A single tryptophan, flanked by charged helical residues, stands out in this site on RuvA, a subunit of the Holliday junction branch migration complex of Rhodospirillum centenum. The binder is a nanobody. Every structure and every effect on binding described here is computed rather than measured.

Target: MIAKLTGLLDSTGLDWAIVDVGGVGYLVSASARTLRRLAAPGEAVSLLTEMWVSEDNIQLFGFADTEERDWFRLLTTVQGVGARVALNLLSALSPAELTNSIAAQDRTALCQADGVGPKLAARILNELKEKVASFGAPAPAAATAGKGGAAPAGPAGAVADAVSALVNLGYRRVEAFTAVNAVAQRLGPEAGVSDLIRAGLKELSP

Starting nanobody: QVQLVESGGGLVQVGGSLRLSCVVSGSLFFGSSVGWYRQAPGKRREMVADIRMLGETNYAGSVKGRFTISRDNAKKTSYLQMNNVKPEDTGVYYCRLKNDREYWGQGTQVTVSS

Numbering is sequential along each chain, with no antibody scheme, making that tryptophan the target's Trp71. Each mutant is built on and compared with the reference, the best design so far.

## Arg52Lys and Glu56Phe

In the binder's CDR2, Arg52 rests on RuvA's Thr66 near the like-charged Arg69, while Glu56 forms salt bridges with RuvA's Arg69 and Arg73. With Arg52Lys and Glu56Phe, predicted binding is weaker, and no reliable pose emerges. Losing the bridges while keeping a positive charge at 52 is a plausible cause.

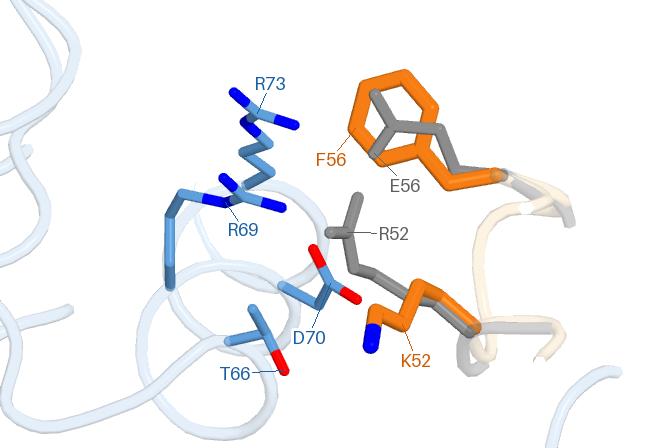
Arg52Lys and Glu56Phe overlaid on the reference pose, with old side chains gray, new ones orange, and target Thr66, Arg69, Asp70 and Arg73 blue. Here and below, any dashes link polar atoms that lie close in one sampled model; the text follows the consensus of the predictions, so the two can differ.

## Lys98Asn and Asn99Tyr

In CDR3, Lys98Asn removes a salt bridge to target Glu67, and Asn99Tyr enlarges a residue that only grazes target Glu67 and Ala96. The mutant is inferior by the score and cannot be placed confidently. Either the lost charge or the added bulk could be responsible.

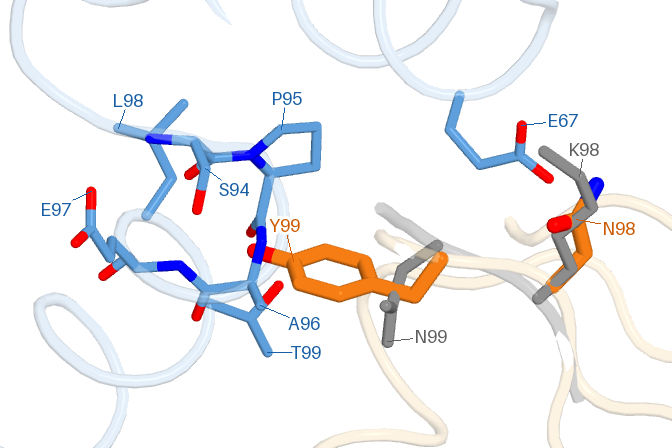
Lys98Asn and Asn99Tyr overlaid on the reference pose, near target Glu67 and Ala96.

## Ser33Thr and Arg52Thr

Ser33Thr adds a methyl to a CDR1 residue hydrogen-bonded to target Glu67, and Arg52Thr shortens the side chain lying on target Thr66. The modelled interaction gets much stronger, and this becomes the reference.

Both threonines keep those contacts. Binder Phe30 gains RuvA's Trp71 and Phe135, and binder Leu54 gains its Arg73, while binder Asp100 leaves its Pro95. Relief of repulsion from target Arg69 may let the loops settle closer, though neither swap is tested alone.

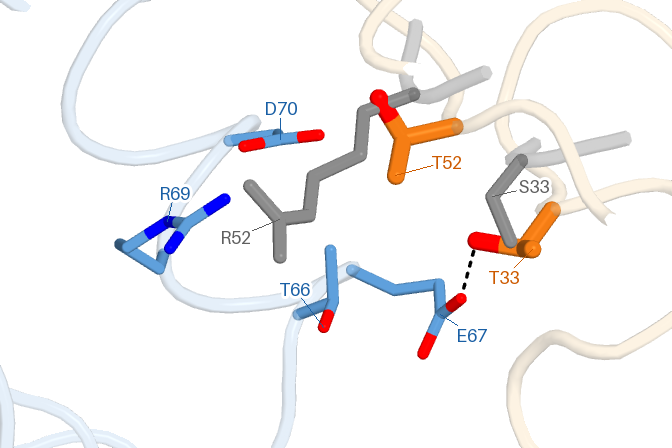
Ser33Thr and Arg52Thr beside target Thr66, Glu67, Arg69 and Asp70.

## Gly31Tyr

Gly31Tyr puts a ring where CDR1 just brushes target Glu67, Trp71 and Thr99. Predicted binding is much weaker, with no dependable pose. There is probably too little room, or the loop needs glycine's backbone freedom.

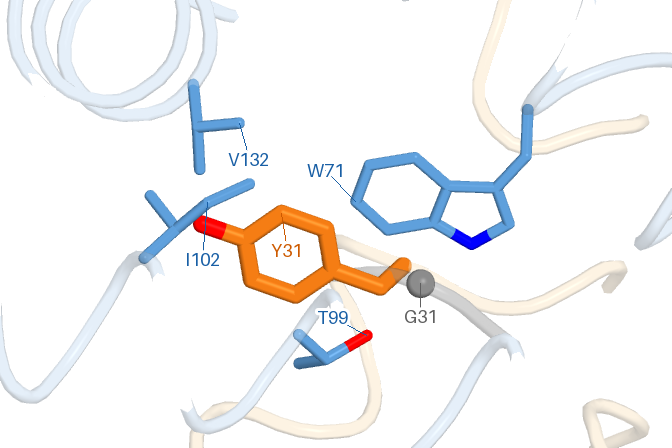
Gly31Tyr among target Trp71, Thr99, Ile102 and Val132.

## Leu28Pro and Asp100Asn

Leu28Pro replaces a CDR1 leucine lying against target Ala96 and Thr99. Asp100Asn neutralizes a CDR3 carboxylate hydrogen-bonded to target Ser94 and the Ala96 backbone. The mutant is far inferior by the score, and its placement is uncertain. Proline may distort the loop, and an amide may accept those bonds less well.

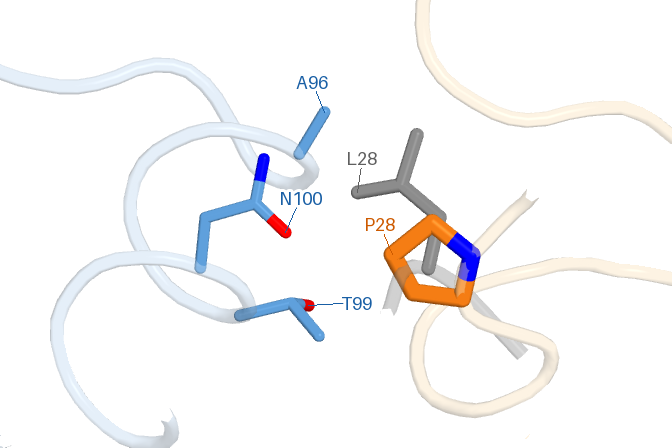
Leu28Pro near target Ala96, Thr99 and Asn100.

## Leu28Phe

Leu28Phe enlarges that same leucine on target Ala96 and Thr99. The modelled interaction gets weaker. The ring leaves Ala96 and spreads over RuvA's Thr99, Asn100, Ala103, Ala137 and Phe177, and the pose shifts. Binder Thr33 gains a hydrogen bond to target Thr66, but binder Ser27 loses its bond to target Asn100, and CDR2 loses target Phe135 and its bridge to Arg73. Fitting the ring apparently costs contacts across the interface.

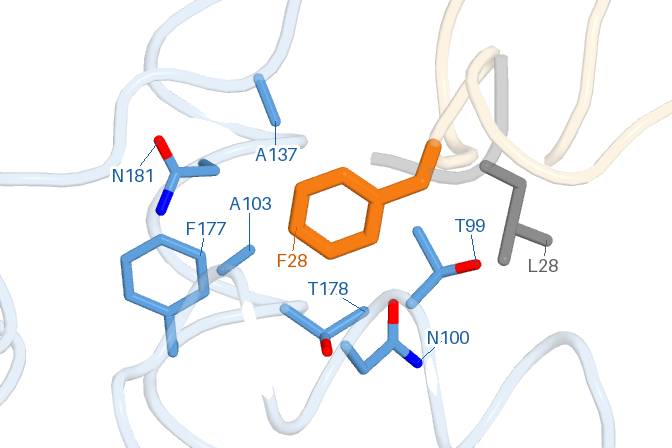
Leu28Phe with target Thr99, Asn100, Ala103, Ala137 and Phe177.

## Thr33Lys and Lys98Arg

Thr33Lys replaces the hydroxyl bonded to target Glu67, and Lys98Arg alters the residue bridging target Asp65 and Glu67. Predicted binding is far weaker. The pose moves, and both new side chains merely skim the acidic patch, suggesting that complementary charge also needs the proper reach.

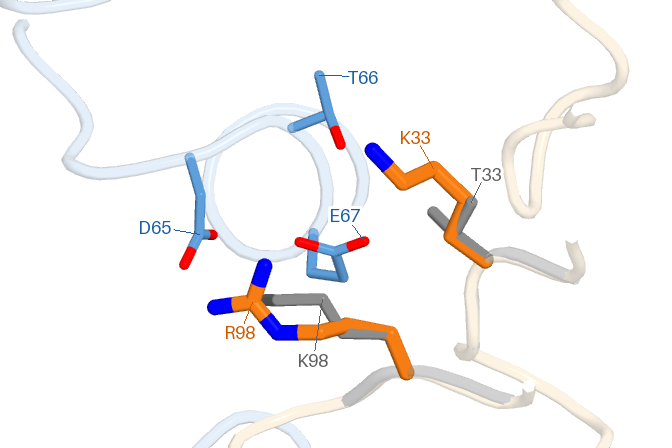
Thr33Lys and Lys98Arg near target Asp65, Thr66 and Glu67, with the old binder overlaid on the new pose.

## Leu54Tyr

Leu54Tyr changes a CDR2 leucine nestled against target Asp70, Arg73 and Phe135. The modelled interaction gets much weaker. Tyrosine keeps only Asp70, binder Met53 loses target Trp71, and binder Asn73 loses a hydrogen bond to the target's Phe135 backbone. Despite some new packing elsewhere, the ring seems too bulky for this niche.

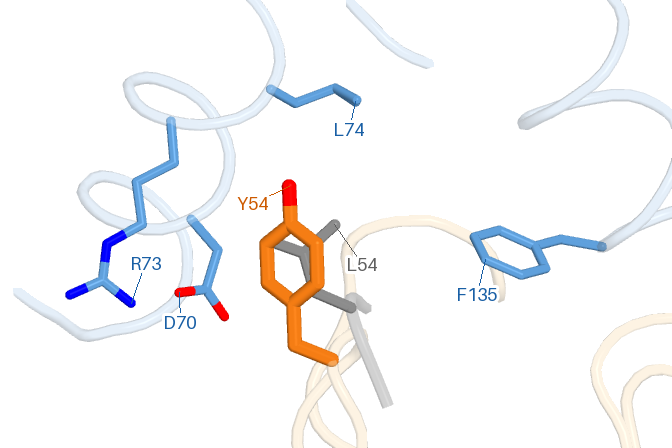
Leu54Tyr beside target Asp70, Arg73, Leu74 and Phe135.

## Leu28Ile and Asn99Ala

Leu28Ile moves the branch in the side chain on target Ala96 and Thr99, while Asn99Ala trims one grazing target Glu67 and Ala96. The result is far inferior by the score. Ile28 hardly reaches RuvA, Ala99 makes no lasting contact, and binder Asp100 loses its hydrogen bonds. Poorer packing, a loosened CDR3, or both could explain it.

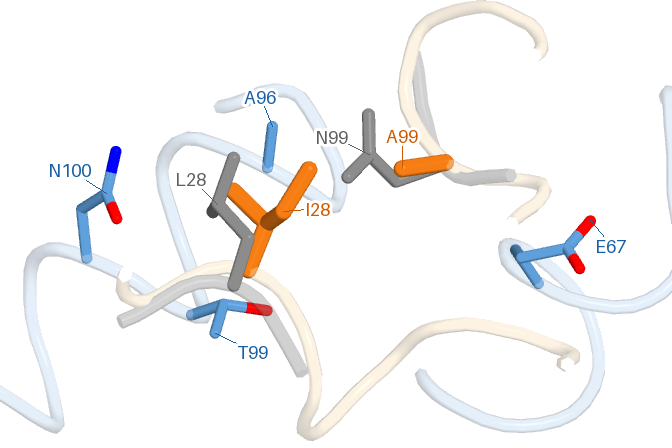
Leu28Ile and Asn99Ala with target Glu67, Ala96, Thr99 and Asn100.

## Glu56Leu

Glu56Leu removes the carboxylate paired with target Arg69 and Arg73. Predicted binding is much weaker, and no convincing pose remains. Because this swap comes alone, it argues that those arginines need an acidic partner.

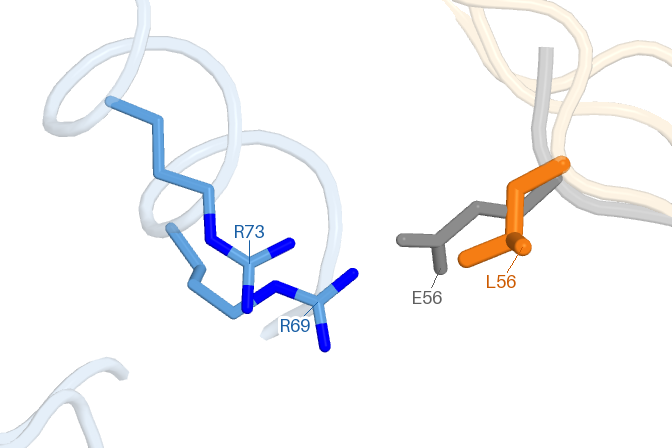
Glu56Leu overlaid on the reference pose, facing target Arg69 and Arg73.

## Gly26Ser

Gly26Ser adds a small side chain where CDR1 passes lightly by target Gln185. The modelled interaction gets weaker. Serine finds no steady partner, binder Ser27 loses its bond to target Asn100, and binder Phe30 loses target Trp71 and Leu74. Glycine probably permits a loop shape that positions these neighbours.

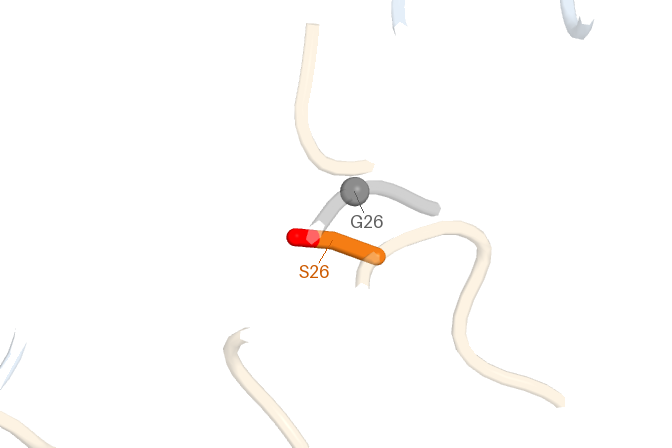
Gly26Ser, with no target residue near enough to draw.

## Leu28Phe and Asn99Leu

Leu28Phe again replaces the leucine on target Ala96 and Thr99, now with Asn99Leu at the fringe of target Glu67 and Ala96. This pair is far inferior by the score. Phe28 meets RuvA's Thr99, Asn100 and Ala103, and Leu99 its Ala96. The pose shifts, however, costing binder Ser27 its hydrogen bond and removing packing by binder Phe30 on target Leu74 and binder Thr52 on target Thr66. Again, local gains seem to displace better contacts.

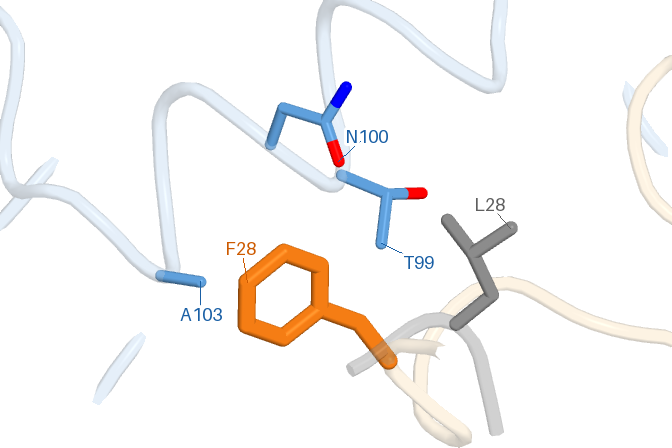
Leu28Phe near target Thr99, Asn100 and Ala103, with the old binder overlaid on the new pose.

## Thr33Ser and Met53Phe

Thr33Ser restores serine opposite target Glu67, and Met53Phe changes the CDR2 residue lying on target Asp70 and Trp71. Predicted binding is essentially unchanged, so the reference stays. Both positions keep their partners, and backbone hydrogen bonds appear from binder Phe30 and Leu54 to target Thr99 and Asp70, respectively. Both swaps look tolerated, unless their effects cancel.

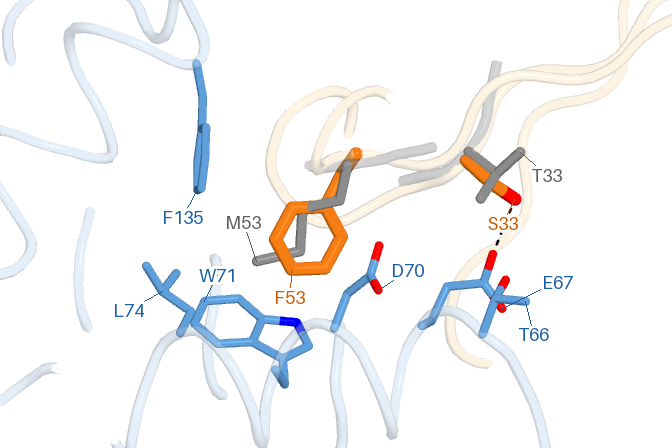
Thr33Ser and Met53Phe with target Glu67, Asp70, Trp71 and Leu74.

## Asn99Ser

Asn99Ser shortens the CDR3 residue that brushes target Glu67 and Ala96. The mutant is superior by the score and becomes the reference. Serine touches the same residues just as lightly, and binder Leu54 loses target Phe135, so the contacts do not explain the gain.

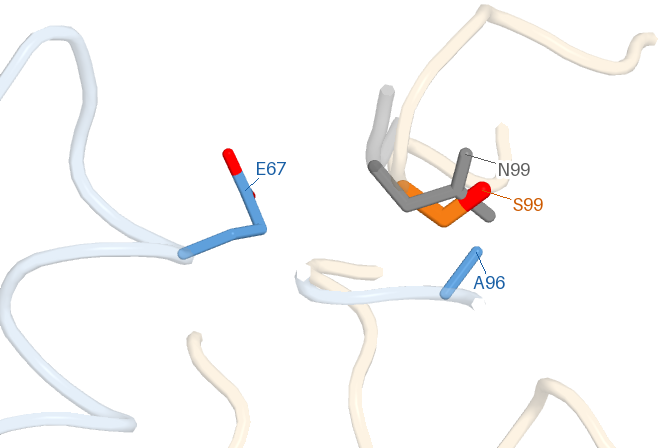
Asn99Ser near target Glu67 and Ala96.

## Ser27Thr and Phe30Tyr

Ser27Thr modifies the residue bonded to target Asn100, and Phe30Tyr adds a hydroxyl to the ring seated among target Trp71, Leu74, Val132 and Phe135. Predicted binding is weaker. Thr27 keeps the bond and adds target Ala103, but Tyr30 retains only Val132. The hydroxyl likely suits this hydrophobic pocket poorly, though its effect is not isolated.

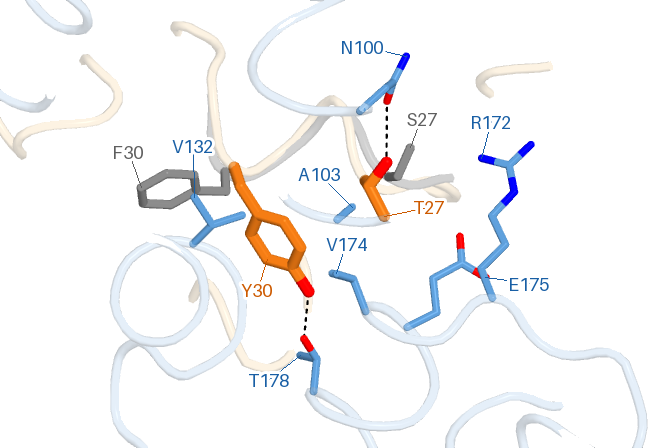
Ser27Thr and Phe30Tyr near target Asn100, Ala103 and Val132, with the old binder overlaid on the new pose.

## Leu28Ala and Leu54Phe

Leu28Ala shrinks the leucine on target Ala96 and Thr99, while Leu54Phe enlarges the one on target Asp70 and Arg73. The modelled interaction gets far weaker, leaving no trustworthy pose. This fits a preference for leucine's shape at either position.

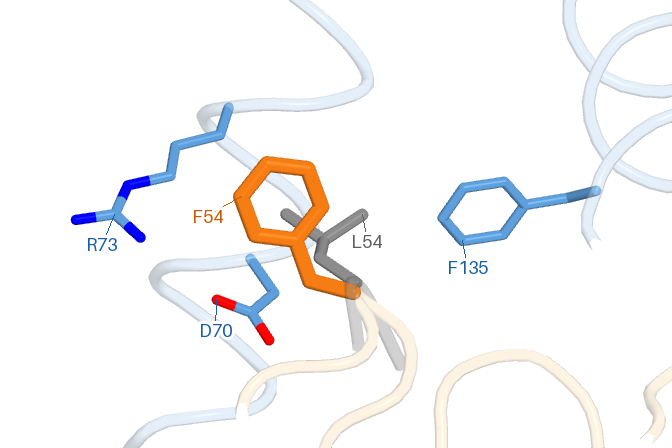
Leu54Phe overlaid on the reference pose, beside target Asp70, Arg73 and Phe135.

## Thr33Ile and Asp100Ile

Thr33Ile and Asp100Ile put hydrocarbon in place of groups hydrogen-bonded to target Glu67, Ser94 and the Ala96 backbone. The mutant is far inferior by the score, with its pose unresolved. Isoleucine side chains cannot make those bonds, which probably leaves polar target groups unsatisfied.

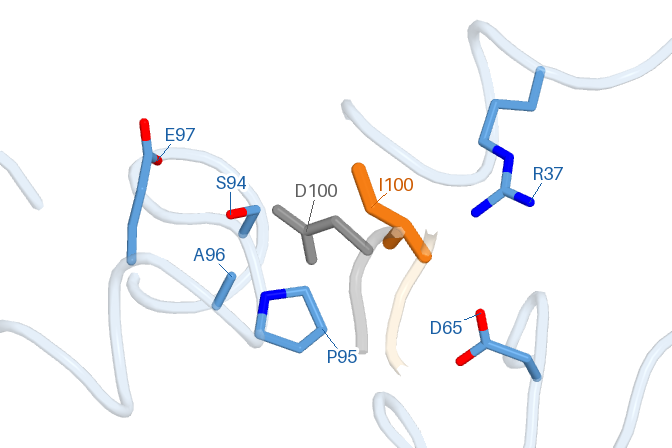
Asp100Ile overlaid on the reference pose, near target Ser94, Pro95, Ala96 and Glu97.

## Gly31Lys and Leu54Asp

Gly31Lys adds a long side chain where glycine skims target Glu67, Trp71 and Thr99, and Leu54Asp puts an acid against target Asp70 and Arg73. Predicted binding is much weaker, and the binder cannot be reliably placed. Crowding at 31 and repulsion from Asp70 are both plausible.

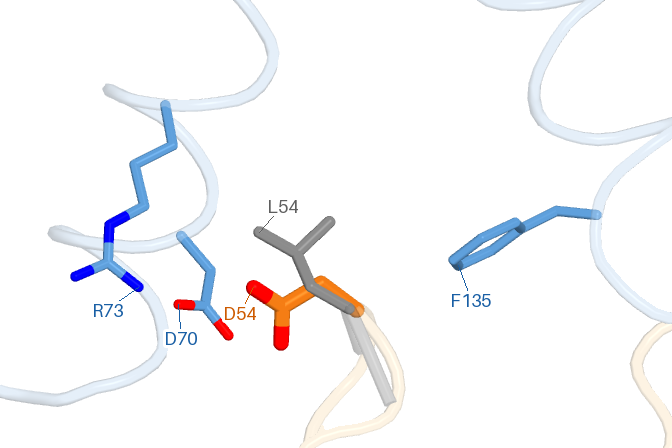
Leu54Asp overlaid on the reference pose, beside target Asp70, Arg73 and Phe135.

## What RuvA wants from a binder

The best design carries Ser33Thr, Arg52Thr and Asn99Ser. Its predicted binding is far stronger than the starting nanobody's, and its interface is modelled with confidence.

Final nanobody: QVQLVESGGGLVQVGGSLRLSCVVSGSLFFGSTVGWYRQAPGKRREMVADITMLGETNYAGSVKGRFTISRDNAKKTSYLQMNNVKPEDTGVYYCRLKSDREYWGQGTQVTVSS

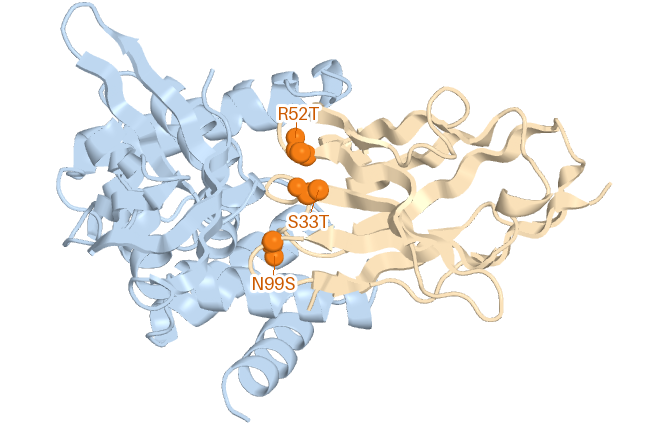
The final complex, with the target pale blue, the binder pale orange, and side chains changed from the start as orange spheres.

The predictions favor a closely fitted hydrophobic centre. Binder Phe30 sits among RuvA's Trp71, Leu74, Val132 and Phe135, and methionine, or apparently phenylalanine, at 53 covers its Asp70 and Trp71. Leucine is preferred at 28, against target Ala96 and Thr99, and at 54, against target Asp70 and Arg73.

Around that centre they favor matched polar groups: binder Glu56 for target Arg69 and Arg73, binder Lys98 for target Asp65 and Glu67, and binder Asp100 for target Ser94 and the Ala96 backbone. Small hydroxyl residues at 27 and 33 serve target Asn100 and Glu67, respectively. The best combination also has neutral threonine at 52, serine at 99, and glycines at 26 and 31.

The changes to avoid, by these predictions, are filling in those glycines, reshaping either leucine, adding polarity to the binder's Phe30, and stripping its charged anchors. Extra bulk deserves caution even when it adds contacts, because it can shift the pose and undo others.